# Fitting a helix to ribosomal protein eL38

An arginine, with a long stem for packing and a charged tip for hydrogen bonding, stands out at this binding site. It belongs to our target, large ribosomal subunit protein eL38 from Drosophila melanogaster.

Target sequence: MPREIKEVKDFLNKARRSDARAVKIKKNPTNTKFKIRCSRFLYTLVVQDKEKADKIKQSLPPGLQVKEVK

Starting minibinder, 94 residues: SPEAQESLIASIMILLEEEGNPRELRRALRDLVRDPRSDRAYNRMASFIRRTLGSSFSSRELDEYARLMRRLARSGRLRRIVRNFFGHDPEDDQ

The two are predicted to dock like this:
Amino acid sequence: MPREIKEVKDFLNKARRSDARAVKIKKNPTNTKFKIRCSRFLYTLVVQDKEKADKIKQSLPPGLQVKEVK
Amino acid sequence: SPEAQESLIASIMILLEEEGNPRELRRALRDLVRDPRSDRAYNRMASFIRRTLGSSFSSRELDEYARLMRRLARSGRLRRIVRNFFGHDPEDDQ
């Protein structure tokens, strides 16, 4: 079961961790899901606002592999 | 690294927009981009960061973010970050 993150702040902190490897982004009709793989856990953030989701995607650290999935 | 610093500031701008007054954020960014060496512009941004994110970060971290924004403004990088964030140059705000 993935770990759900409710706050953008916590997600951005997870994304900046040294053990963050990749993020998968799934765009659904009503939201966008960000899943960050770290050494221990898979963390999930659900964002309804498309504009905010785009900003979060653009703010991800350069060393993090980003993959958009269907 | 410079790319990591820009990514961090983009993340901080997301939090400032979410937690603070969006018009105040845009004005503080515009003033700092227009006049990167202005103490008034810097103090306005630093004050906004402290007031908006003071419950989320230590005083030292907040000061670091404000100084980083000023450094990015003085190197000309903050304008690009703001343009990417809002979809237009800061001068185009009304």

All structures and binding outcomes here come from computation, not measurement.

The binder's first helix supplies most of the starting interface. Its early turns meet target R16 and P62, its middle covers target V8, L12 and I56, and its E17 and E18 form salt bridges with target K55 and K52, respectively. Every swap is made in the binder, on the best design so far, called the parent.

## Along the first helix

What happens with E to A at position 3 and I to V at position 14?

Result: Predicted binding is about level, and the parent stays. Binder A3 rests against target P62 as the glutamate does, suggesting that this contact needs no charge. The smaller V14 keeps target K55 and trades I56 for L12.

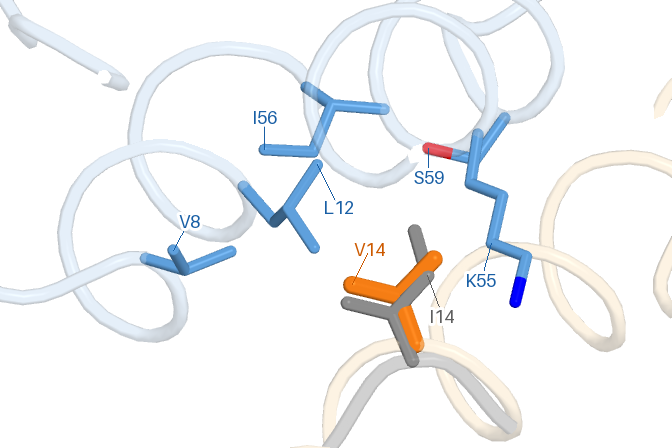
I to V at position 14, with the old side chain gray, the new one orange, and target residues including L12, K55 and I56 blue. The close-ups each come from a single predicted structure, whose polar contacts are dashed; a bond that most other predictions lack is treated as absent in the text.

How about A to E at position 4, E to D at 18, F to Y at 57 and E to D at 91?

Result: A predicted gain makes this the new parent. Binder position 4 exchanges a backbone hydrogen bond to target R16 for contact with target P62. The shorter D18 keeps the bridge to target K52, Y57 grazes target K9 and N13, and D91 makes no lasting contact. Binder S11 also gains a hydrogen bond to target S59. No single swap can take the credit.

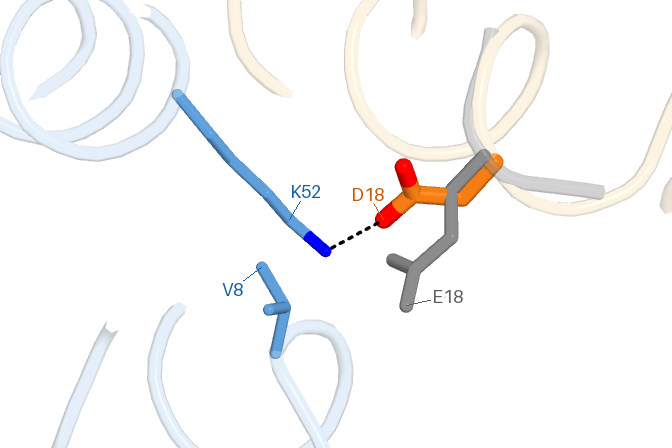
E to D at position 18, beside target V8 and K52.

What follows from D to E at position 18, Y to F at 57, S to Q at 59 and D to Q at 93?

Result: The modelled interaction gets weaker. Binder E18 still pairs with target K52, and F57 leans on target K9, while positions 59 and 93 stay off the interface. However, binder S11 loses target L12 and S59, and binder L15 loses target V8. Together with the previous design, this hints that D18, Y57 or both help seat the helix.

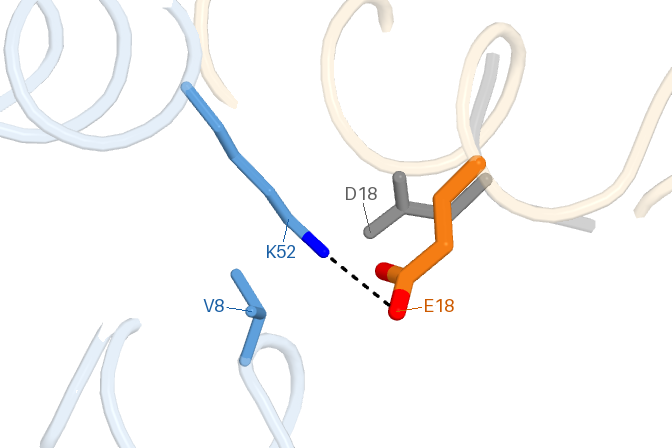
D to E at position 18, beside target V8 and K52.

Where do P to E at position 2, E to A at 3, I to V at 14 and Y to F at 65 take us?

Result: The prediction hardly moves, so the parent remains. Binder A3 retains target P62, and V14 retains target K55 and I56, while positions 2 and 65 have no lasting partner. Valine, branched like isoleucine but one carbon smaller, seems sufficient here.

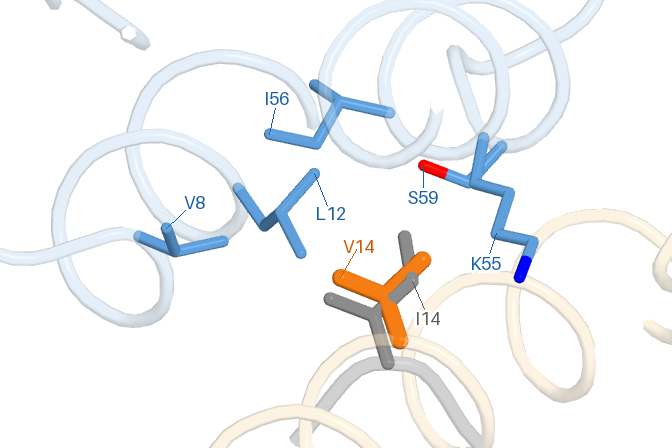
I to V at position 14, near target L12, K55 and I56.

What if E to A at position 3 comes with E to R at 19?

Result: There is no clear predicted gain or loss, and neither swap is kept. Binder A3 stays against target P62, and R19 creates a salt bridge with target E7. Lost hydrogen bonds, from binder S7 to target R16 and binder S11 to target S59, may offset it.

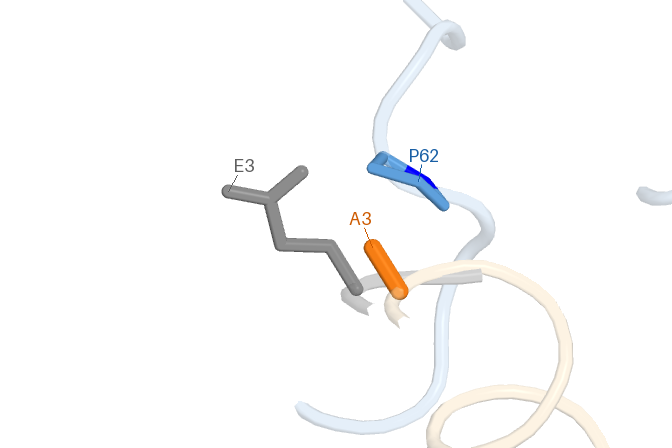
E to A at position 3, next to target P62.

## Around target R16 and S59

How does the complex respond to E to A at position 4, E to D at 6, S to I at 11 and D to E at 92?

Result: The predicted loss is large, and the binder cannot be placed reliably. In the parent, S11 fits against target L12 and hydrogen bonds to target R16 and S59. Isoleucine adds bulk and removes the hydroxyl, making it a plausible culprit. Binder E4, which meets target P62, changes too, as do two residues outside the interface.

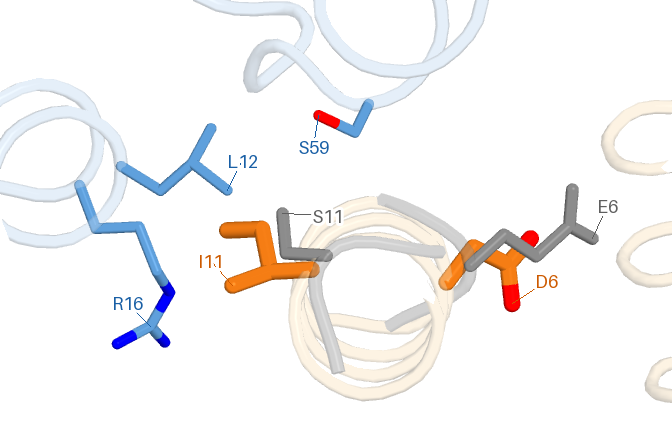
S to I at position 11 and E to D at 6, with target L12, R16 and S59.

What would you expect from L to E at position 8, A to T at 10, I to M at 14 and Y to H at 57?

Result: This set is predicted to destabilize the complex greatly, leaving no trustworthy arrangement to inspect. The parent's L8 lies along target R16, its A10 against target S59, and its I14 against target K55 and I56. Changing all these nonpolar side chains, along with the peripheral Y57, probably spoils the fit.

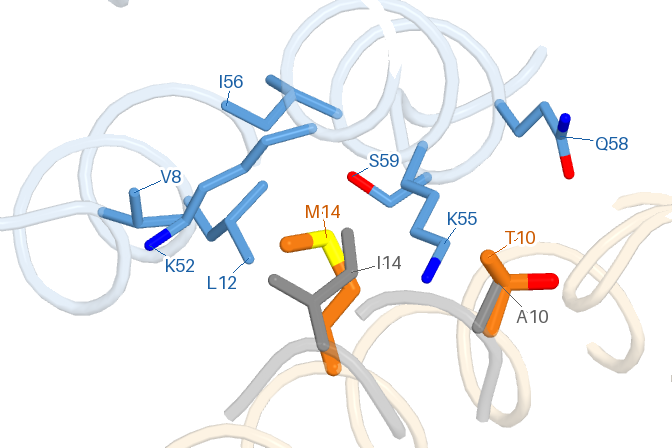
I to M at position 14 and A to T at 10, with target K55, I56 and S59.

And L to A at position 8 with A to Y at 10?

Result: This is a predicted loss. Binder Y10 reaches beyond target S59 to K55 and Q58, but A8 only brushes target R16, and binder S7 loses its hydrogen bonds to that arginine. Leucine may be needed to cover the arginine's stem, or tyrosine may push the helix out of position.

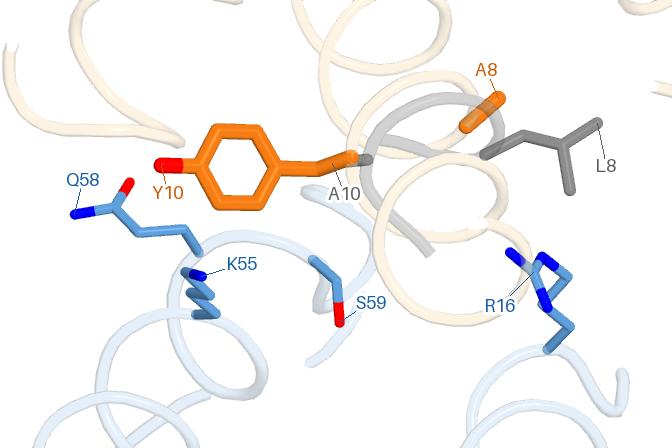
A to Y at position 10 and L to A at 8, with target R16, K55, Q58 and S59.

## The nonpolar patch and its charged rim

What comes of pairing I to V at position 14 with E to R at 19?

Result: Modelled binding holds about steady, and the parent stays. Binder R19 again bridges to target E7, while V14 keeps target K55 but loses I56. Contacts with target P62 and L12 also drop away, so the added salt bridge comes with less packing.

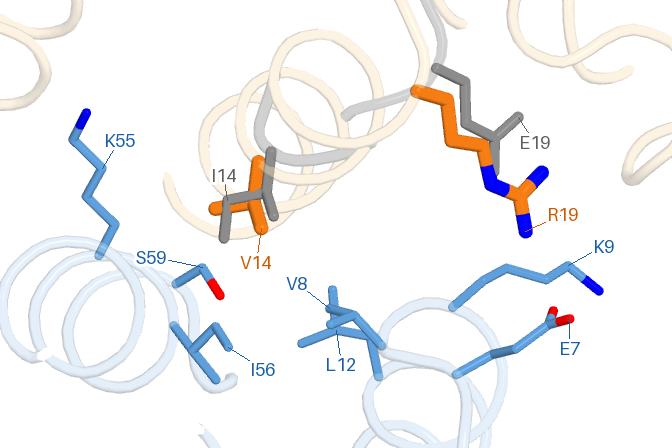
I to V at position 14 and E to R at 19, with target E7, K55 and I56.

How do E to A at position 3, I to V at 14, E to R at 19 and R to D at 37 combine?

Result: The prediction is essentially unchanged, and nothing carries forward. Binder A3 and V14 preserve their positions' contacts, and D37 has none. This time R19 sits near target K9, a like charge, so its pairing with target E7 is not dependable.

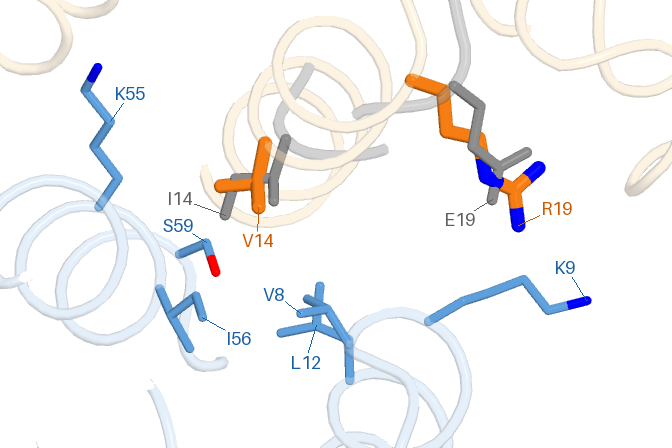
I to V at position 14 and E to R at 19, with target K9, K55 and I56.

What about E to A at position 3, I to V at 14, L to A at 29 and Y to R at 65?

Result: The modelled interaction gets stronger, and all four swaps enter the parent. Binder A3 still meets target P62, V14 still meets target K55 and I56, and binder S11 loses target L12 and S59. These contacts do not explain the gain. Since A3 and V14 also appear in neutral designs, A29 or R65 may act through the binder's fold, although neither holds the target.

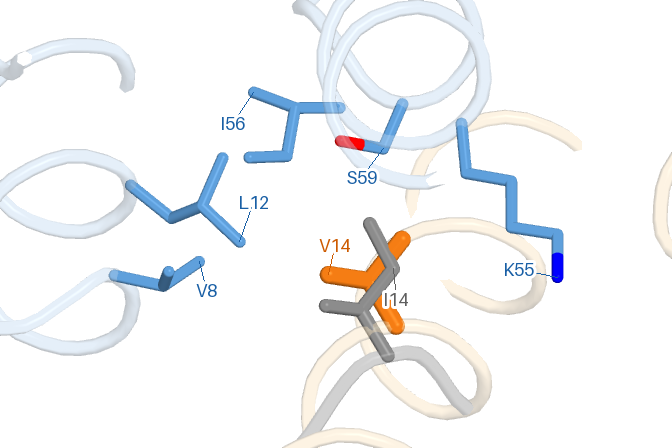
I to V at position 14, among target L12, K55, I56 and S59.

What is the effect of S to Q at position 11, V to W at 14, E to W at 17 and F to A at 85?

Result: Predicted binding falls sharply, and the placement becomes uncertain. In the parent, V14, E17 and F85 all gather around target K55, while S11 hydrogen bonds to target R16. The swaps remove the lysine's acidic partner and aromatic neighbour, and the tryptophans probably crowd the helix face.

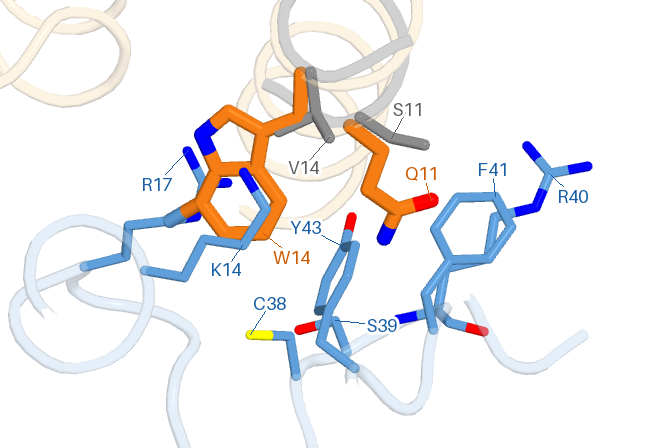
V to W at position 14 and S to Q at 11, with the old binder overlaid on the new pose near target R17, R40, F41 and Y43.

How does a design fare with E to G at position 19, N to D at 21, R to K at 26 and D to S at 35?

Result: It suffers a large predicted loss, with no dependable binding geometry. The old contacts say little, since binder E19 only skims target K9 and the others have no lasting partner. Glycine may loosen the end of the first helix, but that is an inference.

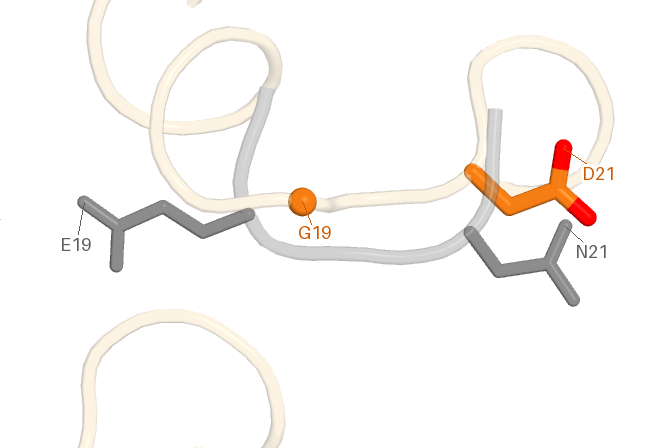
E to G at position 19 and N to D at 21, with no target residue close enough to draw.

What do S to L at position 11, V to Y at 14, L to W at 15 and F to Y at 85 do?

Result: The modelled interaction gets much weaker, and no convincing complex emerges. The parent's L15 nestles among target V8, K9 and L12, its V14 and F85 meet target K55, and its S11 bonds to target R16. Every replacement is larger, which suggests that this face has little spare room.

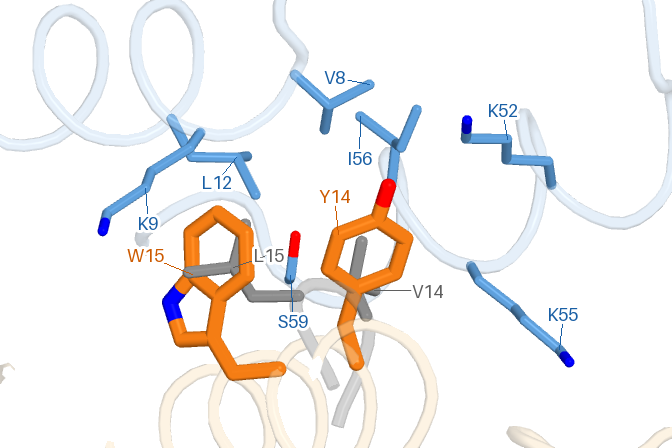
V to Y at position 14 and L to W at 15, with target V8, K9, L12, K55 and I56.

## The ends and flanks of the binding helix

Where do we land with E to A at position 4, D to E at 18, R to E at 60 and D to E at 92?

Result: Predicted stability is much the same, and the parent is retained. Binder A4 keeps target P62, E18 keeps the bridge to target K52, and positions 60 and 92 remain uninvolved. Binder Y57 gains a hydrogen bond to target N13. In this setting, either acid seems to serve at position 18.

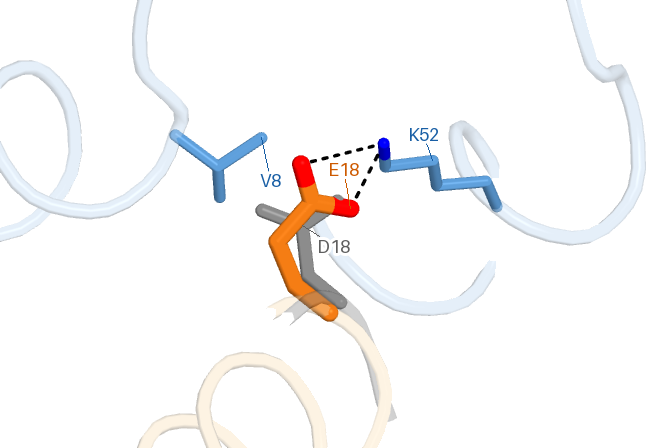
D to E at position 18, shown with target V8 and K52.

What happens when E to R at position 19 joins L to V at 62?

Result: The pair is predicted to destabilize the complex. Binder R19 bridges to target E7, but binder S56 loses its hydrogen bond to target K9. Because earlier designs tolerate R19, suspicion falls partly on V62, which has no lasting target contact but could alter the binder's internal packing.

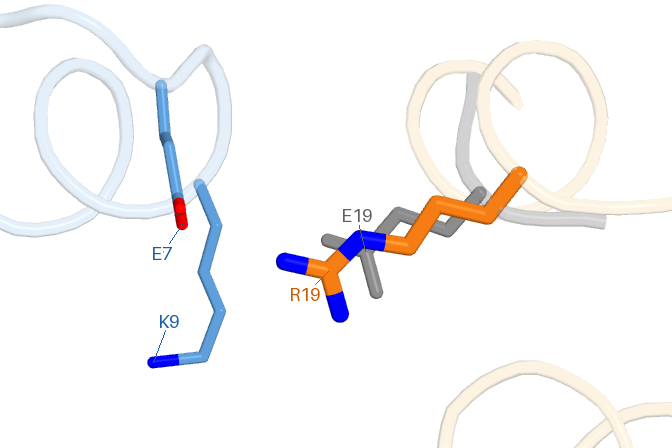
E to R at position 19, near target E7 and K9.

And I to V at position 12 with N to D at 21?

Result: These swaps are predicted to stabilize the complex, and both carry forward. Neither position holds the target before or after, and binder S11 loses its hydrogen bond to target R16, so contacts leave the gain unexplained. A subtle helix adjustment or added negative charge toward a basic target might contribute.

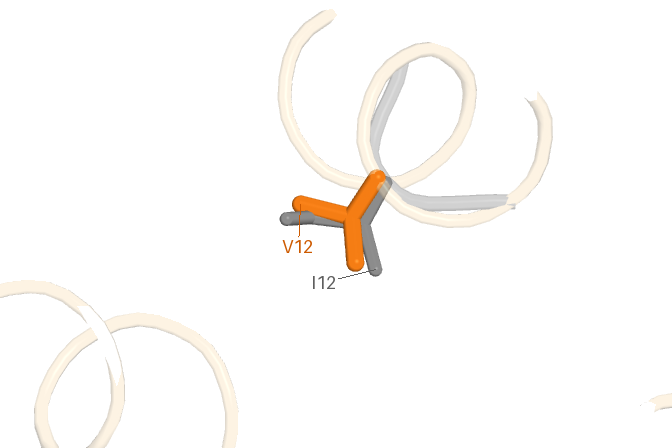
I to V at position 12, with no target residue near enough to show.

What would you predict for E to W at position 4, S to Y at 7, L to E at 8 and E to R at 17?

Result: A large predicted loss follows, with the binder's position unresolved. The parent's E4 meets target P62, its S7 and L8 hold target R16, and its E17 pairs with target K55. Bulky rings and the loss of leucine could disrupt the first two sites, while R17 would bring positive charge to a lysine.

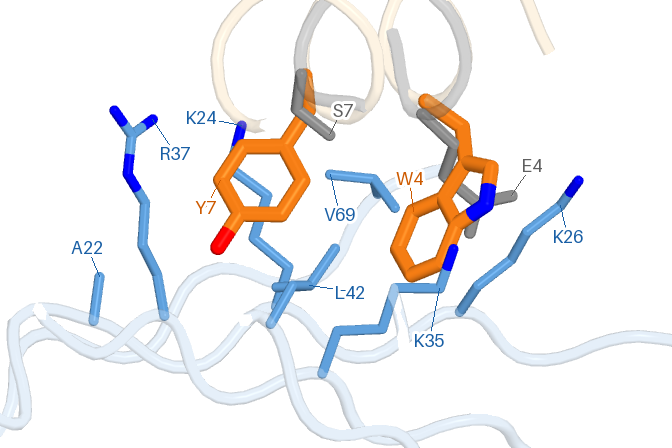
S to Y at position 7 and E to W at 4, with the old binder overlaid on the new pose near target K24, K35, R37 and L42.

## The whole interface

The best design is the parent that acquires V12 and D21: SPAEQESLIASVMVLLEDEGDPRELRRAARDLVRDPRSDRAYNRMASFIRRTLGSSYSSRELDERARLMRRLARSGRLRRIVRNFFGHDPDDDQ

It also carries A3, E4, V14, D18, A29, Y57, R65 and D91. Its predicted gain over the start is large, and confidence in its modelled interface is moderate.

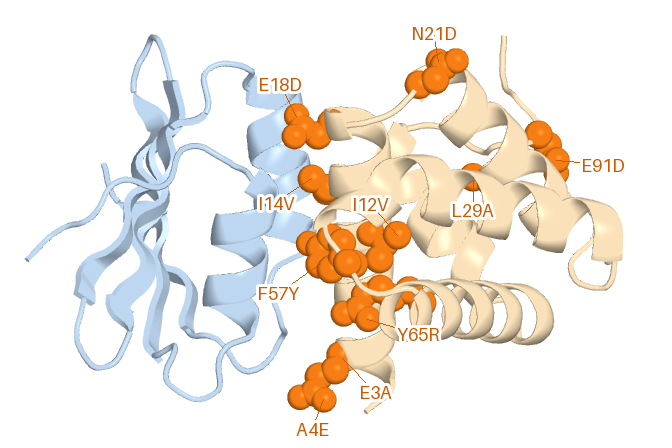
The final complex, with the target pale blue, the binder pale orange, and side chains that differ from the start as orange spheres.

So what does this target want? The predictions favor a helix with compact side chains at its centre and acids toward one end. Binder S7 offers hydrogen bonds to target R16, and L8 gives it a nonpolar neighbour. Small residues suit binder positions 10 and 11, valine or isoleucine suits 14, and leucine at 15 covers target V8, K9 and L12. Acids at binder 17 and 18 pair with target K55 and K52, supported by binder F85 against target K55 and binder S56 at target K9. Near target P62, binder positions 3 and 4 accept alanine or glutamate.

The predictions disfavor designs with bulky residues at binder positions 11, 14 and 15, or without L8 or E17, and possibly those with glycine at 19, although each warning rests on combined swaps. Reaching for target E7 brings no predicted gain, while positions outside the interface deserve care because they may shape how the helix sits.